The target is a bacterial protein containing an endonuclease NucS domain, and the sequence shown may be just one domain of it. The binder is a 94-residue minibinder.

Target sequence: MSEIKLFEVGTVVKERTSSTVVLEKQLQTMIEQNMETFFGVRFLKSEYMITSGRMDSIGIDENNSPVIFEYKRSSSENVINQGLFYLDWLLDHKADFKLLVIEKFGMEVANQIDWSVPCVICIANDFTRYDVHAVNQMQRNIKLVKYRK

Starting binder: NNGTFELDAANKRATVTVEADGEEFTAKLAYAMTDDKVAAALFTVYPTDDPGNPREYLVFLEGLESIEDVGEDLYDNRDEFIDYAREFAEEMLQ

Predicted complex (target, then binder):
Amino acid sequence: MSEIKLFEVGTVVKERTSSTVVLEKQLQTMIEQNMETFFGVRFLKSEYMITSGRMDSIGIDENNSPVIFEYKRSSSENVINQGLFYLDWLLDHKADFKLLVIEKFGMEVANQIDWSVPCVICIANDFTRYDVHAVNQMQRNIKLVKYRK
Amino acid sequence: NNGTFELDAANKRATVTVEADGEEFTAKLAYAMTDDKVAAALFTVYPTDDPGNPREYLVFLEGLESIEDVGEDLYDNRDEFIDYAREFAEEMLQ
């Protein structure tokens, strides 16, 4: 549910930001419904709760490797760090992830999970060039996707 | 400016070429629908002669109505996608 469009997107913001707040919720829903089309990722779970937080979206790619999605935050650095934290958690809790895959795609797919190249996809309206540089120096599979209205 | 648009509606894909600062760029598009409208497109943009380091841009599309055939509506509005691709190519040159 989006209470955000109740707040003013239709009355104050007109041209450049009319969908900013509403888009955050719609962004996640639209990505989750079209993950395969956009990224080659099959959807597993929305808002996956763990003891230390909540992963925004998770799925598996064409090689059955885990993919974690993190959407718009006030700081793109926080989004990247959150994604990395959740990725490490998932790698420490492989049985939990395997159960999700079993439920959605069956045991045969779950036995084929490739843990060697998990991916974090961070989606934000902007990333600094320091963010881009930091990701390029990391040894992790991180994708930065800049969205526009 | 010069740009091309080639639609593959069956796979919800399109290919755009544009020129920015004398250099040709290719943008591969994947698009998604919500409630009979094209709601968003993911642009994967790279210099045509150097495809190894693409950048990805997700665009929310307002006002693009699907009246009969989504593919025809996309093609009829191709200038908007060409304009986005050029904007992204120009950003990559910065």
């Amino acid at each position: 549910m989006s209470e955000i469009k109740l707040f003013e997107v239709g009355t104050v913001v007109k041209e450049r930001t009319s969908s900013t707040v509403v888009l955050e919720k719609q962004l996640q829903t639209m990505i989750e419904q079209n993950m395969e089309t956009f990224f080659g990722v099959r959807f597993l779970k929305s808002e996956y709760m763990i003891t230390s937080g909540r992963m925004d979206s998770i799925g598996i790619d064409e090689n059955n490797s885990p993919v974690i999605f993190e959407y718009k935050r006030s700081s793109s650095e926080n989004v990247i760090n959150q994604g990395l934290f959740y990725l490490d958690w998932l790698l420490d809790h492989k049985a939990d992830f395997k159960l999700l895959v079993i439920e959605k795609f069956g045991m045969e797919v779950a036995n084929q999970i490739d843990w060697s190249v998990p991916c974090v996809i961070c989606i934000a309206n902007d990333f600094t060039r320091y963010d881009v540089h930091a990701v390029n120096q990391m040894q992790r599979n991180i994708k930065l996707v800049k969205y526009r209205k | 400016n010069n740009g091309t648009f080639e639609l593959d509606a069956a796979n919800k894909r399109a290919t755009v070429t544009v020129e920015a600062d004398g250099e040709e760029f290719t943008a591969k598009l994947a698009y998604a629908m919500t409630d009979d409208k094209v709601a968003a497109a993911l642009f994967t943009v790279y210099p045509t002669d150097d495809p190894g380091n693409p950048r990805e841009y997700l665009v929310f599309l307002e006002g693009l109505e699907s009246i009969e055939d989504v593919g025809e509506d996309l093609y009829d509005n191709r200038d908007e996608f060409i304009d986005y691709a050029r904007e992204f190519a120009e950003e990559m040159l910065q």

The site on the target has two main parts: a helical surface that includes L27, M30, Q33, N34, T37 and F38, and a strand from K143 to R148, followed by K149. All the structures and binding outcomes described here come from computation, not measurement. Each variant is built from the running best and compared with it, beginning with the starting binder.

What does Y31F do? Binder Y31, on strand 3, only grazes target T37 and F38. The edit is predicted to be harmless, and the starting binder remains the running best. F31 grazes the same residues, which suggests that the tyrosine hydroxyl adds little in this design.

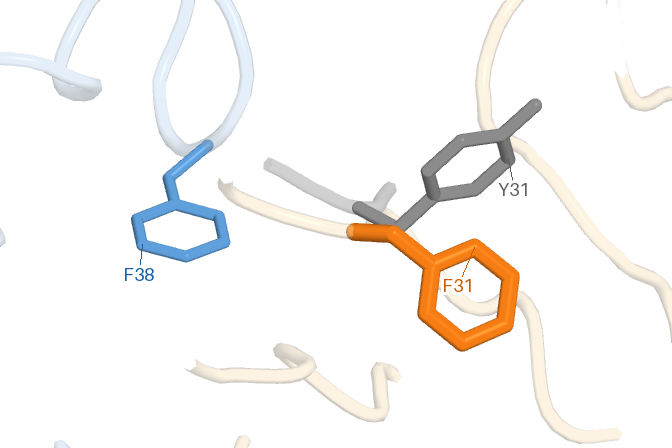
Y31F beside target F38, with the old side chain in gray, the new one in orange and the target's residues in blue. Dashes in these pictures mark polar contacts in a single prediction; the description keeps to bonds found in a majority of the models.

How does A32F fare? Binder A32, also on strand 3, rests against target N34 and F38. This edit is predicted to be very harmful and is dropped. The variant has no reliable modelled pose, so its contacts cannot be read. Alanine's methyl group already reaches the target helix, and there is probably no room for a ring.

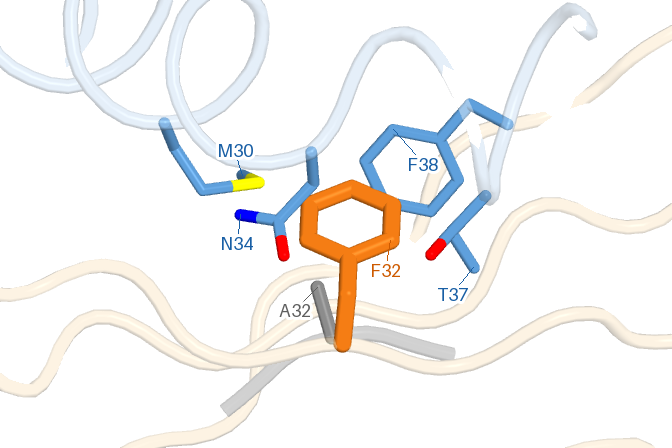
A32F, with the variant laid onto the earlier design's pose, near target M30, N34, T37 and F38.

What happens with R13K? On strand 2, binder R13 donates a hydrogen bond to the backbone of target T37. The swap is predicted to be harmless, but it brings no gain and is not kept. K13 keeps the positive charge and makes no lasting contact with the target, so that hydrogen bond appears dispensable here.

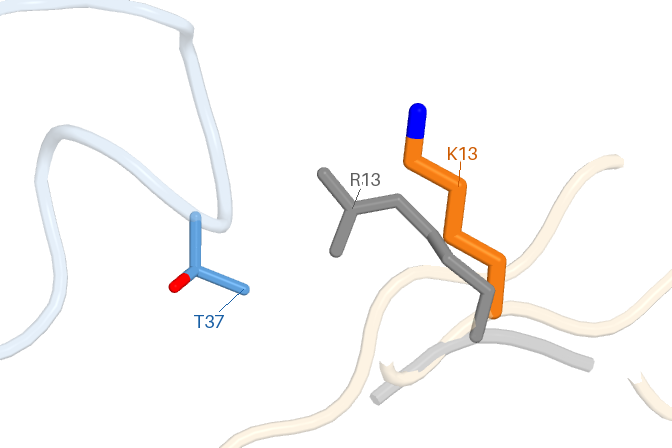
R13K near target T37.

What do Y57M and L58Y do together? Both sit on binder strand 5. Y57 lies against target K146, while L58 touches target I31, F38 and Y147 and forms backbone hydrogen bonds with K146 and R148, pairing the binder's strand with the target's. The pair is predicted to be severely harmful and is discarded. No dependable pose emerges. A larger, more polar tyrosine may not fit leucine's hydrophobic niche, though the loss of the ring at 57 could also contribute.

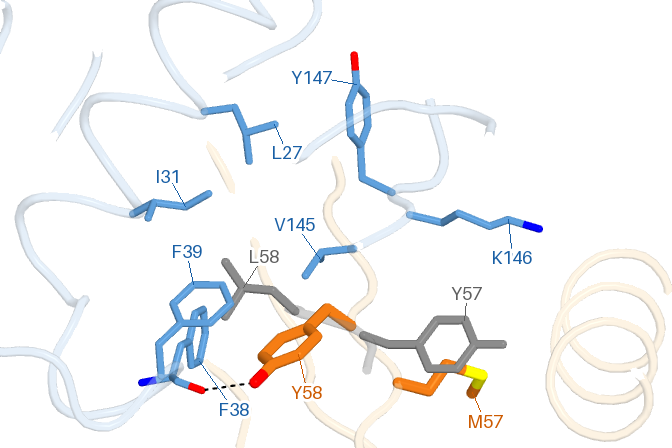
L58Y and Y57M, with target L27, I31, F38, F39, V145, K146 and Y147.

What comes of M33K with T34D? On strand 3, binder M33 has no persistent contact with the target, and binder T34 just brushes target M30. Together the edits are predicted to be helpful, and this variant becomes the running best. K33 still makes no regular contact, and D34 lightly touches target M30 and Q33. Charged side chains may suit this exposed stretch of strand, but the contacts explain little, and neither edit can be credited alone.

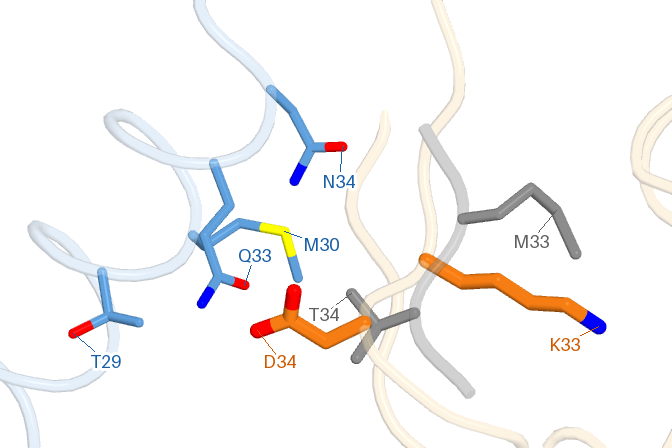
T34D and M33K near target T29, M30, Q33 and N34.

What about D73Y and Y75L? Binder D73 and Y75 are in helix 1, and neither is in regular contact with the target. The pair is predicted to be very helpful and is carried forward into a new running best.

Neither new side chain settles against the target, yet the interface changes elsewhere. Binder K33 gains a backbone hydrogen bond to target N34, and binder D35 now leans on target Q33 and forms a backbone hydrogen bond to it. Binder A30 loses contact with target T37. The edits may alter how the helix sits within the binder and so reposition strand 3 and its loop, although their separate effects are unknown.

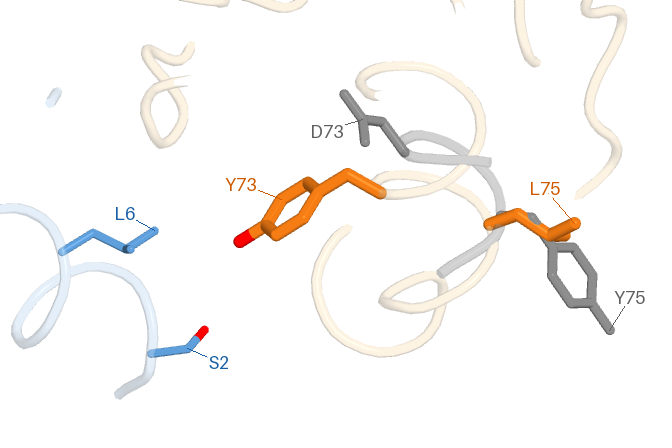
D73Y and Y75L, with the old binder laid onto the new pose and target S2 and L6 drawn.

How does T44K play out? Binder T44, on strand 4, has no consistent contact with the target. The edit is predicted to be harmful, so threonine stays. K44 does not engage the target either. Binder E62 gains a salt bridge to target K149, but the bond from binder K33 to target N34 goes, as do the contacts of binder E56 with target K143 and binder F60 with target K149. Threonine's branched side chain favors strands, so replacing it may disturb the sheet that carries these residues.

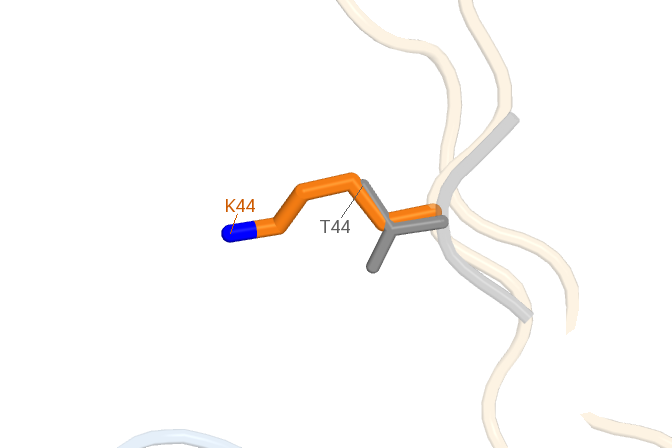
T44K, with no target residue close enough to be drawn.

What does Y31F do in the current running best? As before, binder Y31 only skims target T37 and F38. This time the edit is predicted to be strongly harmful, and it is left out. F31 skims the same residues and binder L58 picks up target M30, but binder D34 loses target M30 and binder D35 loses its hold on target Q33. Perhaps the hydroxyl supports an arrangement of strand 3 and its loop that the starting binder lacked. An edit's effect can depend on the design that receives it.

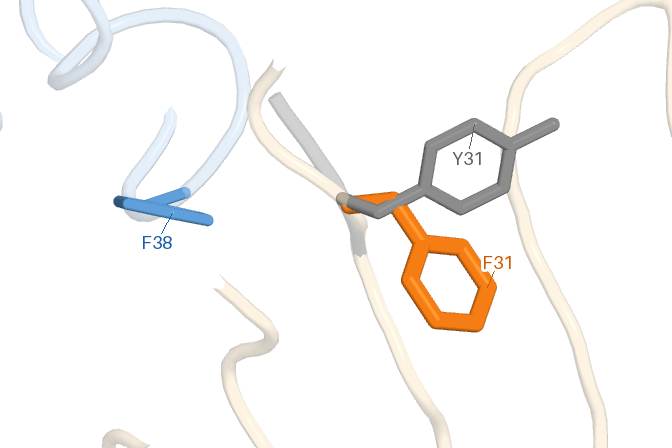
Y31F beside target F38.

What is the effect of A32G? The methyl group of binder A32 still sits against target N34 and F38. Removing it is predicted to be harmless, and the running best is unchanged. G32 makes only faint contact with target M30, N34 and F38, while binder K12 and A30 come to rest on target T37, possibly making up the difference. Set beside A32F, this suggests that being small matters more here than the methyl contact does.

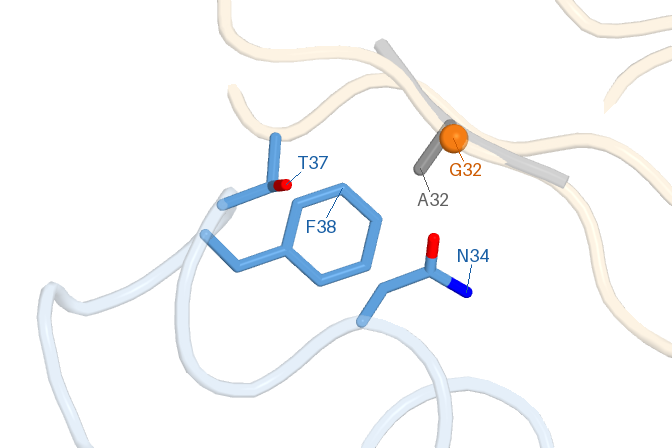
A32G with target N34, T37 and F38.

How does F88L turn out? From helix 1, binder F88 lies against target R148. The change is predicted to be very harmful and is not kept. L88 no longer holds that contact. Binder F60 trades target K149 for Y147 and binder E62 bridges to target K149, while binder K33 and D35 lose contacts with the target helix. An aromatic ring offers arginine a flat face and a possible cation–π interaction, which leucine cannot supply, and this may explain the loss.

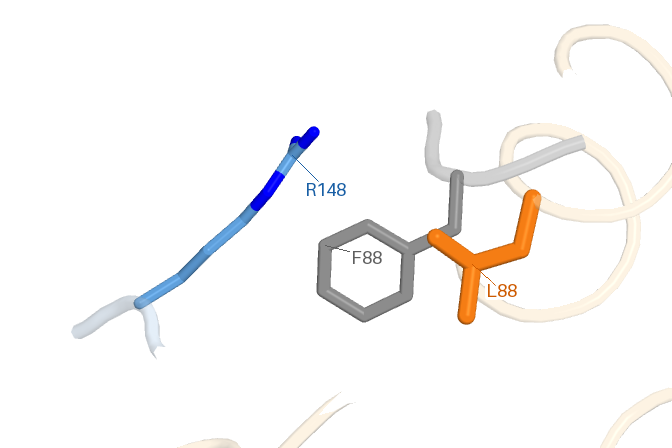
F88L beside target R148.

What happens when L58D is combined with F60E? On strand 5, binder L58 touches target F38 and Y147, and binder F60 touches target L27, M30 and K149. Their backbones pair with the target strand through K146 and R148. The combination is predicted to be extremely harmful and is set aside. The variant cannot be placed on the target with any certainty. Acids might seem a match for the nearby lysines and arginine, but these side chains largely face hydrophobic surface, where burying charge is likely to be costly.

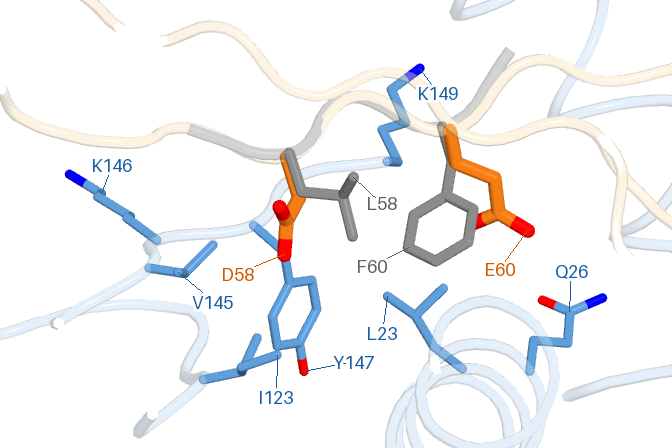
L58D and F60E, with the variant laid onto the earlier design's pose, near target L23, Q26, I123, V145, K146, Y147 and K149.

What do R55V and E62S bring? Binder R55, on strand 5, just reaches target V132, and binder E62, in a loop, has no stable contact in the running best. These edits are predicted to be harmful, and both are dropped. Neither V55 nor S62 engages the target. Binder F60 gains target Y147, but binder D35 stops leaning on target Q33 and binder E56 leaves target V145. The variant may sit a little differently along the target strand, though the contacts do not reveal which edit is responsible.

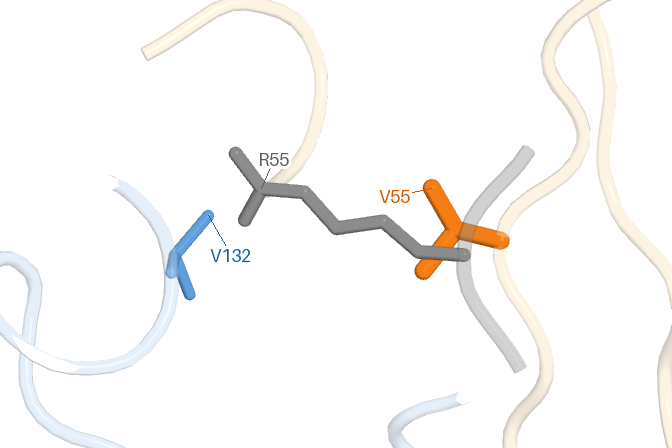
R55V near target V132.

How do Y73M and Y84K fare together? Both are in binder helix 1, where Y73 has no lasting target contact and Y84 rests against target R148. The pair is predicted to be highly harmful, so both tyrosines stay. M73 makes no regular contact, and K84 only brushes target K149. Binder E87 loses its salt bridge to target R148, binder K33 its bond to target N34 and binder F60 its contact with target K149, despite new contacts from binder L58 and E62. Replacing a ring with a positive charge beside target R148 and K149 is plausibly unfavorable, but Y73M may share the blame.

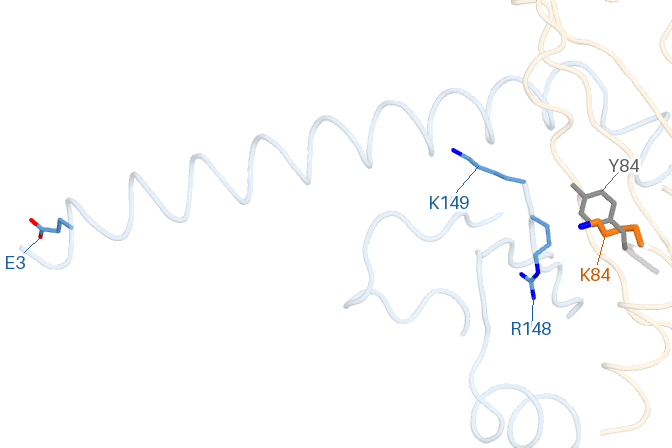
Y84K with target E3, R148 and K149.

What follows from A32V with F60L? Binder A32 meets target N34 and F38, while binder F60 spans target L27, M30 and K149 and bonds through its backbone to R148. This variant is predicted to be harmful and is not carried forward. V32 adds contact with target T37. L60 keeps the backbone bond and target K149 but loses L27 and M30. Binder E62 gains its salt bridge, while binder K33 and D35 let go of target N34 and Q33. Valine may crowd the target helix, leucine may be too short to reach it, or both.

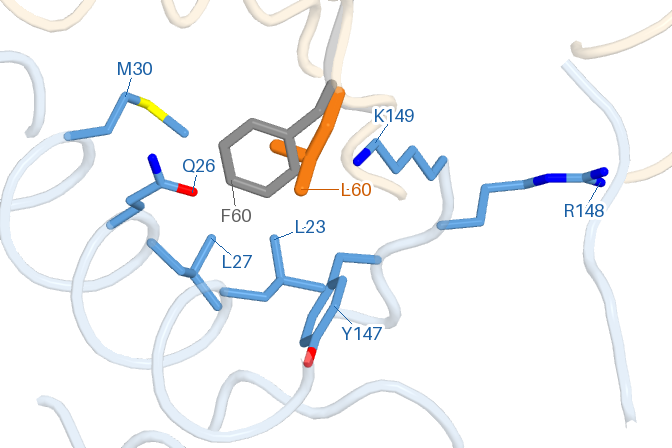
F60L with target L23, Q26, L27, M30, Y147, R148 and K149.

What does D35S do? Binder D35, in the loop after strand 3, leans on target Q33 and forms a backbone hydrogen bond to it. The edit is predicted to be helpful and gives a new running best. S35 keeps the backbone bond and adds a further hydrogen bond to target Q33. Binder A30 regains target T37 and binder E62 forms a salt bridge with target K149, while binder E56 leaves target K143. Serine's small hydroxyl can both donate and accept hydrogen bonds, which probably suits glutamine's amide at such close range.

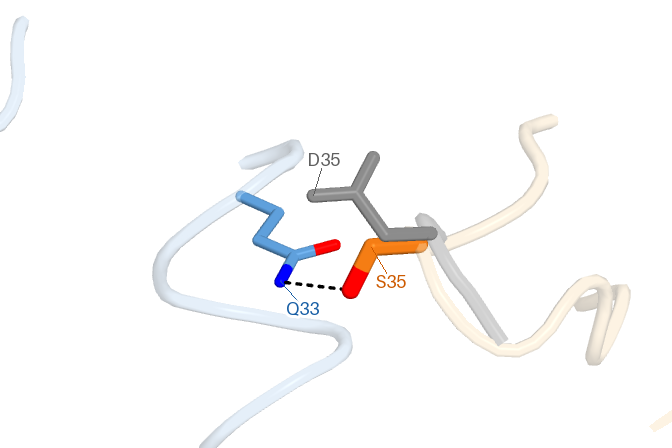
D35S beside target Q33.

What is the result of F60M with E62L? Binder F60 now touches target Q26, L27, M30 and K149 and keeps its backbone bond to R148, while binder E62 makes the salt bridge to target K149. The pair is predicted to be very harmful and is rejected. M60 retains the helix contacts and the backbone bond but loses target K149, and L62 touches target L23 instead of K149. Binder E56 regains target K143, but binder K33, D34 and S35 each lose some hold on the target helix. Giving up both the ring and the charge pair at target K149 probably loosens the fit, though the two effects cannot be separated.

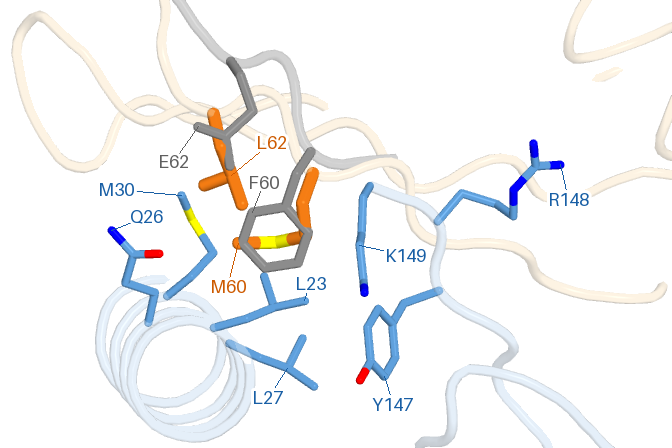
F60M and E62L with target L23, Q26, L27, M30, Y147, R148 and K149.

The best design overall carries M33K, T34D, D35S, D73Y and Y75L. It is predicted to bind far better than the starting binder, and its interface is modelled with confidence.

Final binder: NNGTFELDAANKRATVTVEADGEEFTAKLAYAKDSDKVAAALFTVYPTDDPGNPREYLVFLEGLESIEDVGEYLLDNRDEFIDYAREFAEEMLQ

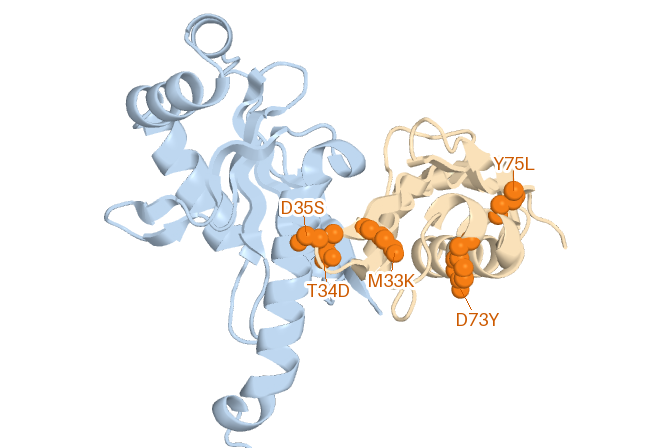
The whole final complex, with the target in pale blue, the binder in pale orange and the side chains that differ from the start as orange spheres.

For this target, the predictions favor a binder strand that pairs with the backbone of target K146 and R148, with hydrophobic side chains covering the adjoining surface: binder L58 against target F38 and Y147, and binder F60 across target Q26, L27, M30 and K149. They favor aromatic rings at binder 84 and 88 near target R148. The final model also sets acids against the target's basic residues, pairing binder E91 with K146, E87 with R148 and E62 with K149, although that last bridge also appears in poorer variants.

Along the target helix, the predictions favor alanine or glycine at binder 32, the K33 and D34 pair, and a small hydrogen-bonding serine at binder 35 facing target Q33. They also favor keeping binder Y31, T44 and the Y73 and L75 pair, which seem to act indirectly. They argue against a bulky residue at binder 32 and against losing the ring at 88. On the less certain evidence of paired edits, they also disfavor acids at 58 and 60, tyrosine at 58, a non-aromatic residue at 60 and a positive charge at 84.